# Designing a minibinder for an AraC-type domain

A methionine on a strand near the target's C-terminus sits among hydrophobic side chains from several parts of a 77-residue minibinder. The target is an AraC-type arabinose-binding/dimerisation domain-containing protein. All structures and effects on binding here come from computation, not experiment.

Target: MLCDVQALTGESPDSSAVLWKLAESGRQLDANLIRLPAGEHIATHAEPDLDVLVLVVTGDGVMNTPAEPLPLTAGVLLWLPHGSTRSITAGPGGLAYVTVHRRRPGMQIRRRSDPTP

Starting binder: GKSDYIVKILDEEFRIGLKKALKEAGVPFDDKNGLVEFADFDKAVKEYSKKKKISEREFFREFYYEEDYEVYKKYSQ

Predicted structure:
């Protein structure tokens, strides 16, 4: 067992975005448990290279996509294909959800190009 | 030098969580759609870690992955 996601969402972090993350050596997947405070908004973005599964654990919210808004409630499981565009707004109870996607680094560090590549 | 490098934050959820935490701690941080000068990123990591009385390794454990700390460490010295 990696963690109890429902127990972790019972904590009251008002500023933490990540309550748990998969950190197993040799993992081929990344998974994160994320909590958004009430009313928090993640601006519209796309993941060009990642298919993402999203499982809502607690709270409420809305995911906006080009098609139509998707209500987020506990137990909702979403498929976000690579290249899809979405934003998230947490409802008055906040929102906690798990993301799962293939492993990649959290950041890249590269030498400044002059001019750009 | 540190001014020769740029950080790209690849996971949007990490970027949003990090910016919220830095703002609440009063640590200046100004990225451009996930891009930031490494020197500015390094300064933010150090200032936040000092304010929260945590190590830089603990910072990365909280906001990123342990392997990201190893990459960061190579450039922060």
């Amino acid at each position: 067992m990696l963690c109890d996601v429902q127990a972790l969402t019972g904590e009251s972090p008002d500023s933490s975005a990540v309550l748990w993350k998969l950190a197993e050596s040799g993992r081929q997947l990344d998974a994160n448990l994320i909590r958004l405070p009430a009313g928090e908004h993640i601006a519209t973005h796309a993941e060009p290279d990642l298919d993402v599964l999203v499982l809502v654990v607690t709270g409420d919210g809305v995911m906006n996509t080009p098609a139509e808004p998707l209500p987020l409630t506990a137990g909702v499981l979403l498929w976000l294909p690579h290249g899809s565009t979405r934003s998230i707004t947490a409802g008055p109870g906040g929102l906690a959800y798990v993301t799962v996607h293939r492993r990649r680094p959290g950041m890249q560090i590269r030498r400044r190009s002059d001019p750009t590549p | 030098g540190k001014s020769d490098y740029i950080v790209k934050i690849l996971d949007e959820e990490f970027r949003i969580g990090l910016k919220k935490a830095l703002k609440e701690a009063g640590v200046p941080f100004d990225d451009k759609n996930g891009l930031v000068e490494f020197a500015d990123f390094d300064k933010a990591v150090k200032e936040y870690s000092k304010k929260k009385k945590i190590s830089e390794r603990e910072f990365f454990r909280e906001f990123y992955y342990e392997e990201d700390y190893e990459v960061y460490k190579k450039y922060s010295q």

That methionine is the target's Met107, and the binder's first strand pairs with the stretch following it. Every edit is to the binder, and each mutant is compared with the running best, initially the starting design.

## 1. V71Q

What's the verdict on V71Q? Very favourable: predicted binding improves greatly. In helix 4, the binder's Val71 rests against target Ile109. Glutamine keeps that contact, reaches target Gln108 and hydrogen-bonds to the backbone of Met107 and Ile109. A polar side chain probably suits this exposed backbone better than valine does. This mutant becomes the running best.

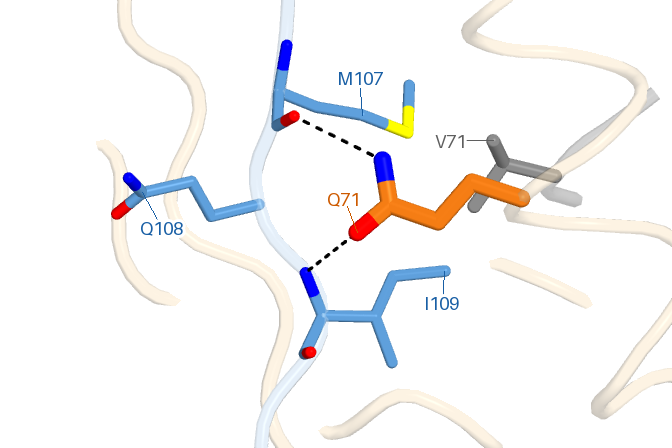
V71Q, with the old side chain gray, the new one orange, and target Met107, Gln108 and Ile109 blue. Only one of the repeated predictions is pictured each time, with dashes for its possible hydrogen bonds; some don't hold up in repeat predictions, and the text doesn't count them.

## 2. F14S

Can anyone tell me whether F14S improves affinity? No, predicted affinity drops. In helix 1, the binder's Phe14 touches target Val18, Lys21, Asn32 and Gly106. Serine only grazes Gly106, probably leaving the ring's space unfilled. Phenylalanine stays.

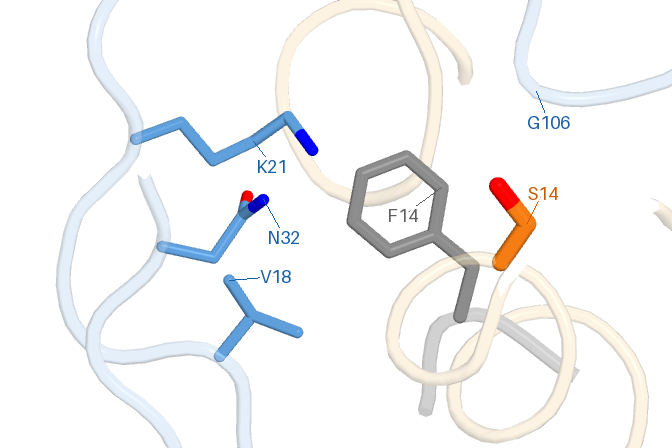
F14S beside target Val18, Lys21, Asn32 and Gly106.

## 3. E12Y

Is binding impaired by E12Y? Yes, the prediction has it impaired. Both side chains lie against target Ile42 and His45 from helix 1, but the binder's neighbouring Glu13 loses its contact with Ile42 and its hydrogen bond to target Tyr97. The bulky ring may shift the helix, and the edit is dropped.

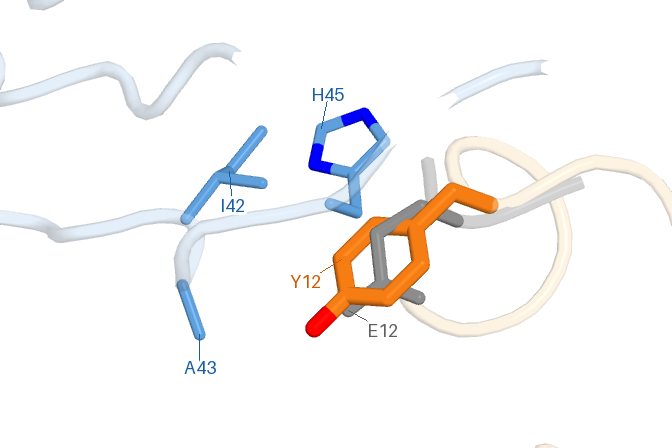
E12Y beside target Ile42, Ala43 and His45.

## 4. I6Q and K8L

Is the mutant with I6Q and K8L going to bind worse? Yes, it is predicted to be far worse. The binder's Ile6 and Lys8 pair through their backbones with target Arg110 and Gln108, and Ile6 also leans on Arg110 and Arg112. The mutant cannot be placed reliably on the target, so contacts cannot explain the loss or single out either edit. Both are discarded.

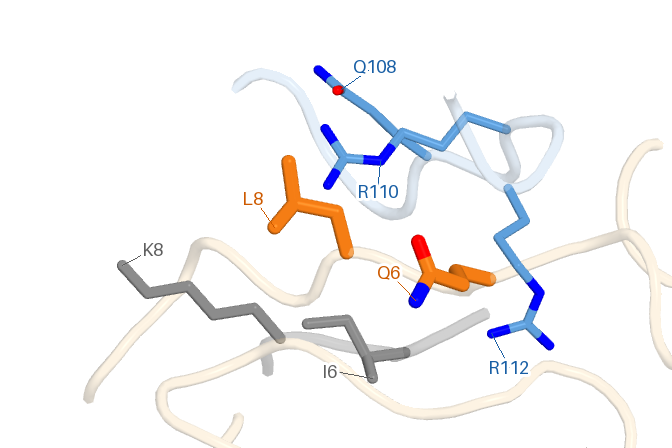
I6Q and K8L beside target Gln108, Arg110 and Arg112.

## 5. Y64L

What happens if we go with Y64L? Modelled binding improves. In the loop after helix 3, leucine keeps tyrosine's contacts with target Gly106 and Met107, and its backbone gains a hydrogen bond to target Lys21. The smaller hydrophobic side chain may let the loop settle closer. This is the new running best.

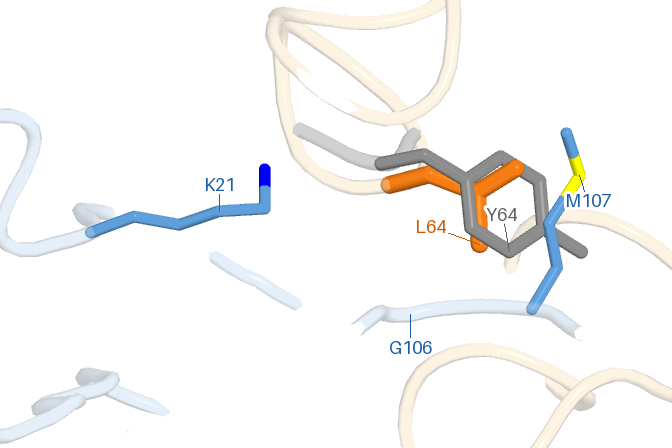
Y64L beside target Lys21, Gly106 and Met107.

## 6. E12D

What's the verdict on E12D? Unfavourable, with weaker predicted binding. The shorter acid still touches target Ile42 and His45, even adding a hydrogen bond to the histidine. But binder Leu64 loses target Met107, and binder Glu62 loses its backbone bond to target Ser16. Those losses may outweigh the gain, and the edit is dropped.

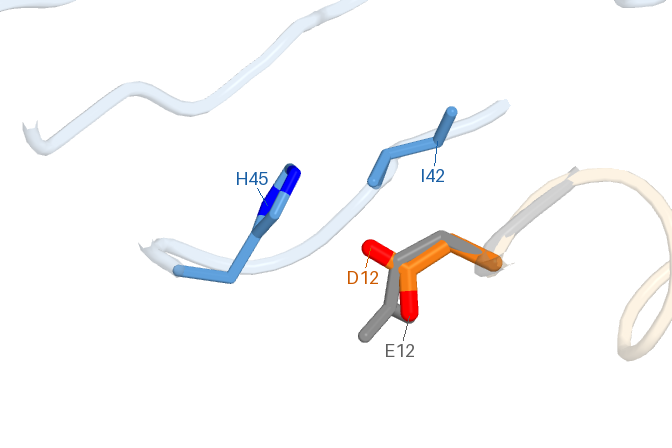
E12D beside target Ile42 and His45.

## 7. K8Y

Could you tell me whether K8Y improves affinity? No, computed affinity is steady. The strand's backbone bond to target Gln108 survives, and tyrosine adds contacts with target Arg110 and Pro117. Binder Tyr5 and Leu10 each lose an interaction, perhaps offsetting these. Lysine stays.

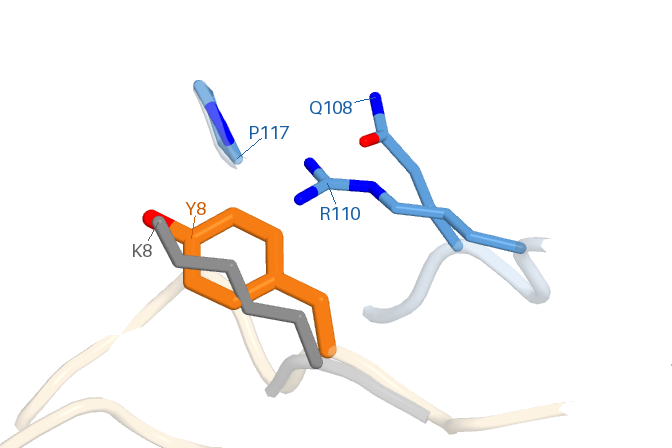
K8Y beside target Gln108, Arg110 and Pro117.

## 8. G17L

Is binding impaired by G17L? Yes, severely, in the prediction. The binder's Gly17, in helix 1, skims target Ser15, Ser16 and Ala17. Leucine presses against target Ser16, Ala17 and Val18, while binder Glu13, Ile16 and Tyr48 lose contacts. There is probably too little room for its bulk, so glycine remains.

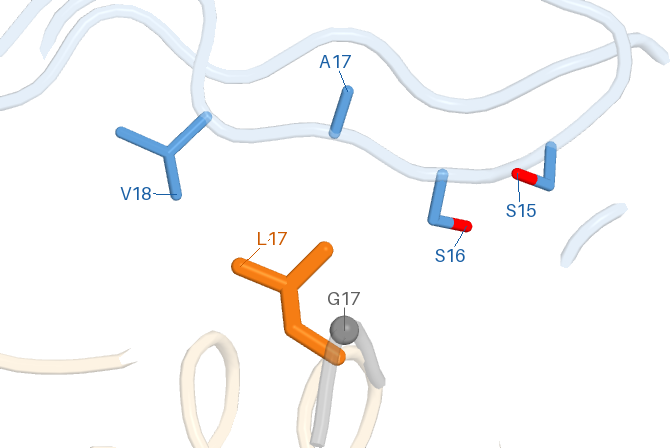
G17L beside target Ser15, Ser16, Ala17 and Val18.

## 9. V7Y and F63S

Will V7Y with F63S bind worse? Yes, the expected loss is large. On the binder's first strand, tyrosine keeps valine's contact with target Met107 and adds Ile109. In helix 3, serine gives up phenylalanine's contact with target Ser16. Binder Glu13 also switches from target Tyr97 to Thr99 and His101, suggesting a shifted fit. Neither edit can be blamed alone, and neither is kept.

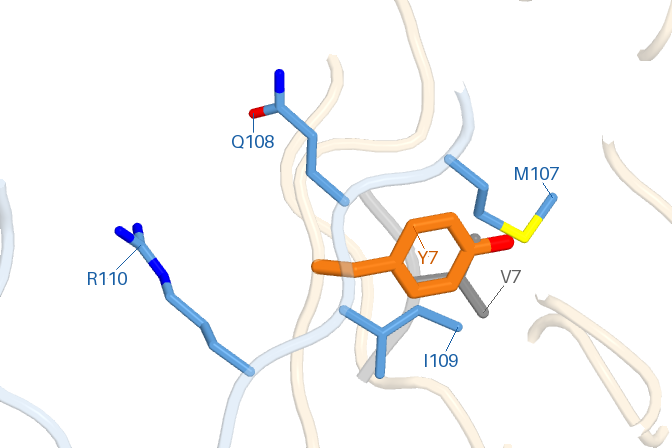
V7Y beside target Met107, Gln108, Ile109 and Arg110.

## 10. E62L

What happens to binding with E62L? Nothing really; the prediction is roughly unchanged. This helix 3 position loses a side-chain hydrogen bond to target Ser15 but keeps its backbone bonds to target Ser16 and Lys21. The acid seems dispensable, though the running best retains it.

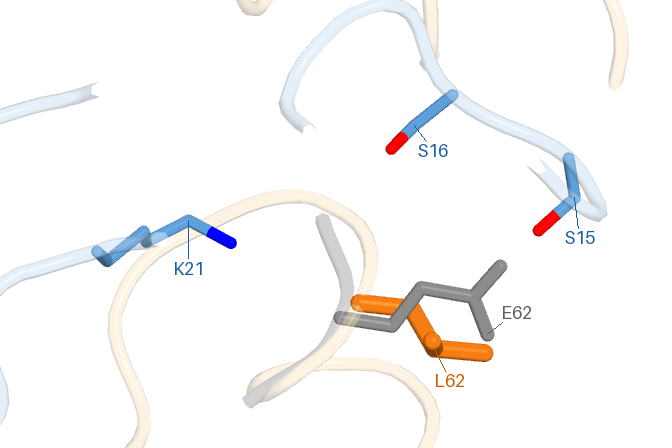
E62L beside target Ser15, Ser16 and Lys21.

## 11. F38L

And the verdict on F38L? Neutral, with modelled binding about the same. From helix 2, either side chain reaches target Ile109, so a hydrophobic group appears sufficient without a ring. The running best stands.

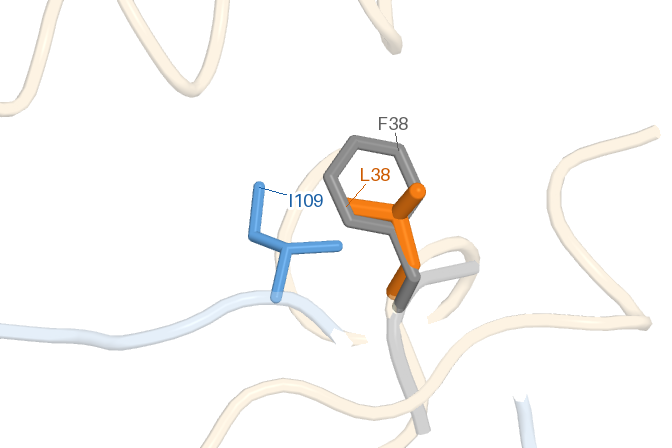
F38L beside target Ile109.

## 12. E62N and Y75R

Would you say that E62N with Y75R improves affinity? No, predicted affinity holds steady. Binder Asn62 loses the bond to target Ser15 but preserves the backbone bonds. In helix 4, arginine only brushes target Ile109, where tyrosine rests against it, and binder Gln71 loses its hold on Ile109 too. The contacts don't explain why this is tolerated. Neither edit is carried forward.

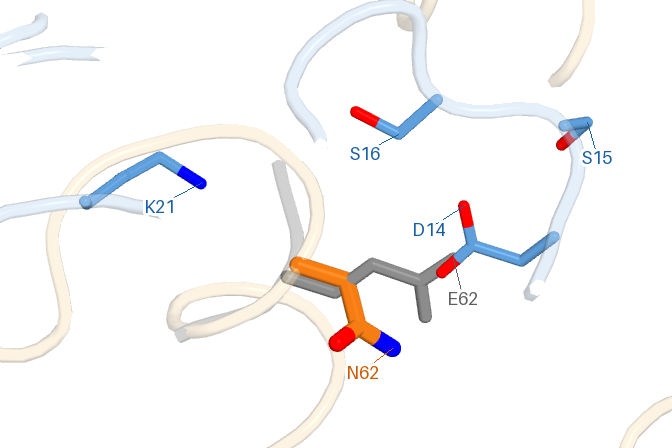
E62N beside target Asp14, Ser15, Ser16 and Lys21.

## 13. I6V

Is binding impaired by I6V? No, it's predicted to be preserved. The backbone bond to target Arg110 remains, while the side chain moves its contact from target Arg112 to Arg110. Both isoleucine and valine are β-branched and favour strands, which may explain the tie. Isoleucine stays.

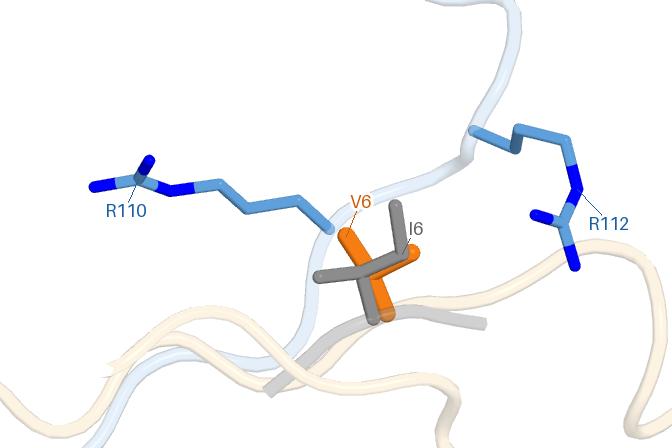
I6V beside target Arg110 and Arg112.

## 14. D11N and E12P

Is the mutant with D11N and E12P going to bind worse? No, better, by the prediction. Binder Asn11, in the loop before helix 1, makes only glancing contacts around target His101 and Arg104, much as aspartate does. Proline keeps glutamate's contacts with target Ile42 and His45.

The contacts offer no clear cause. Removing negative charge near target Glu47 may help, or proline may steady the start of the helix, but we cannot separate the edits. Both enter the running best.

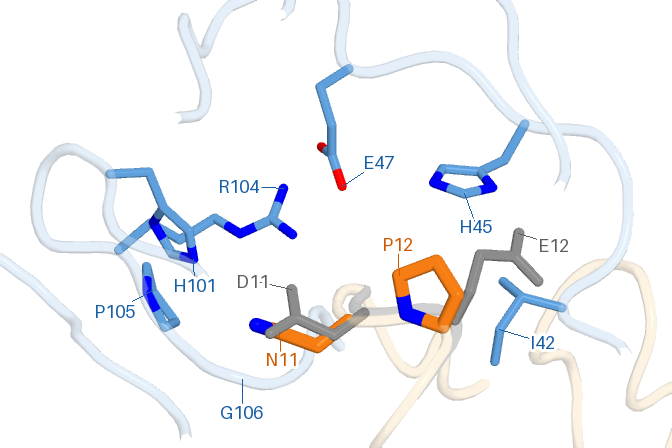
D11N and E12P beside target Ile42, His45, Glu47, His101 and Arg104.

## 15. Q71T

What happens if we go with Q71T? Computed binding hardly moves. Threonine still touches target Met107 and Ile109 but lacks glutamine's hydrogen bonds to their backbone. Those bonds therefore seem inessential, and polarity may be what distinguishes both residues from valine. Glutamine is retained.

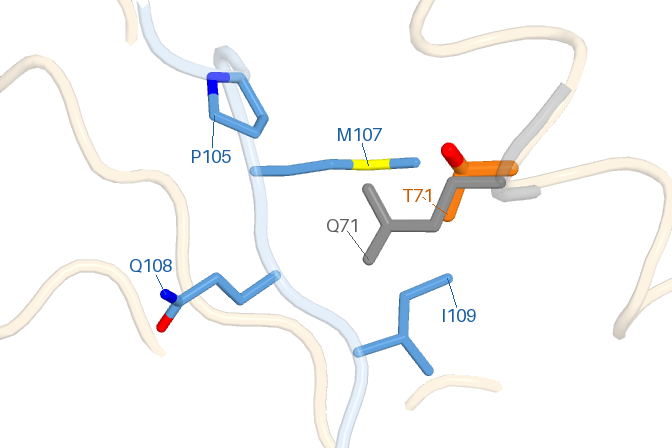
Q71T beside target Pro105, Met107, Gln108 and Ile109.

## 16. Y5F and D68P

What's the verdict on Y5F with D68P? Unfavourable: predicted binding weakens. On the binder's first strand, phenylalanine keeps tyrosine's contacts with target Ile109, Arg110 and Arg111. In helix 4, proline loses aspartate's hydrogen bond to the backbone of target Gly106, and binder Phe14 and Leu64 lose touch with that glycine too. Proline is the likelier cause, but it is not tested alone. Both edits are dropped.

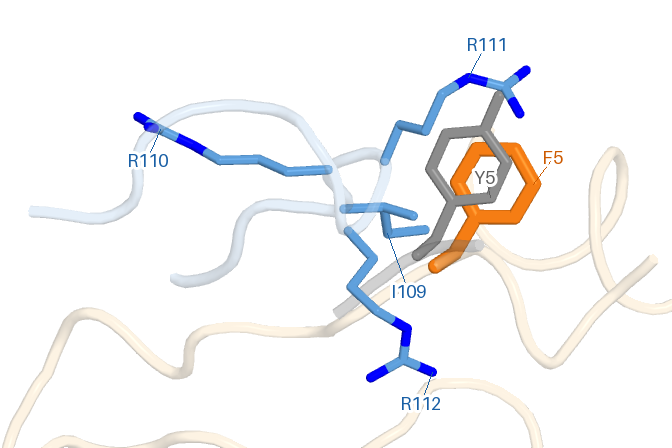
Y5F beside target Ile109, Arg110, Arg111 and Arg112.

## 17. D4Q

Can you tell me whether D4Q improves affinity? No, expected affinity is steady. This binder loop residue bonds to target Arg112 backbone to backbone, which either amino acid can do. The running best is unchanged.

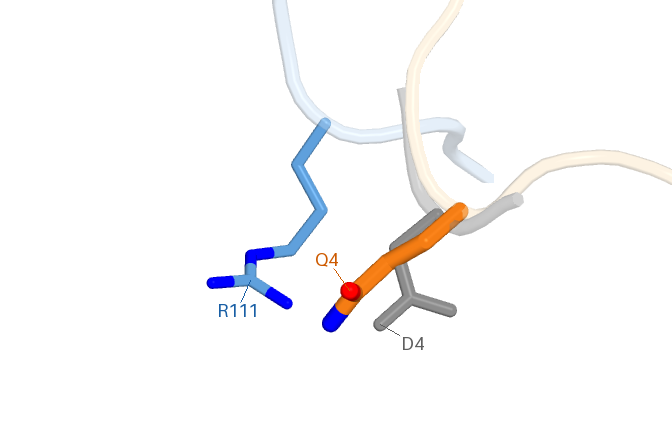
D4Q beside target Arg111.

## What does this target want?

The best design overall carries D11N, E12P, Y64L and V71Q, and is predicted to bind far better than the start, with a confidently modelled interface.

Final binder: GKSDYIVKILNPEFRIGLKKALKEAGVPFDDKNGLVEFADFDKAVKEYSKKKKISEREFFREFLYEEDYEQYKKYSQ

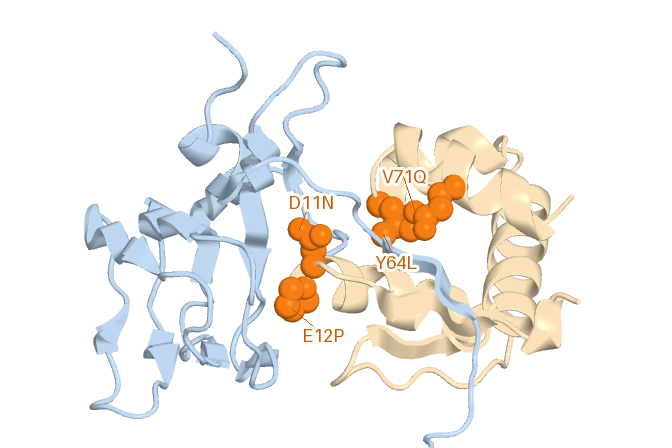
The final complex, with the target pale blue, the binder pale orange and the side chains that differ from the start as orange spheres.

The predictions favour a binder whose residues 4, 6, 8 and 10 pair with the target's backbone from Gly106 to Arg112, with isoleucine or valine at position 6. Hydrophobic side chains flank this pairing: binder Val7, Leu10, Phe41, Phe60 and Leu64 surround target Met107, while binder Tyr5, Phe38 and Tyr75 cover target Ile109. Binder Glu37 and Glu67 add salt bridges to target arginines, though neither is tested.

On the binder, the predictions also favour a large ring at 14, tiny glycine at 17, leucine over tyrosine at 64, polar glutamine or threonine at 71, and Asn11 together with Pro12. Positions 4, 38 and 62 tolerate the changes tried.

They argue against shrinking binder position 14, crowding 17, or placing tyrosine or aspartate at 12. They also disfavour I6Q with K8L, V7Y with F63S, and Y5F with D68P, each judged only as a pair.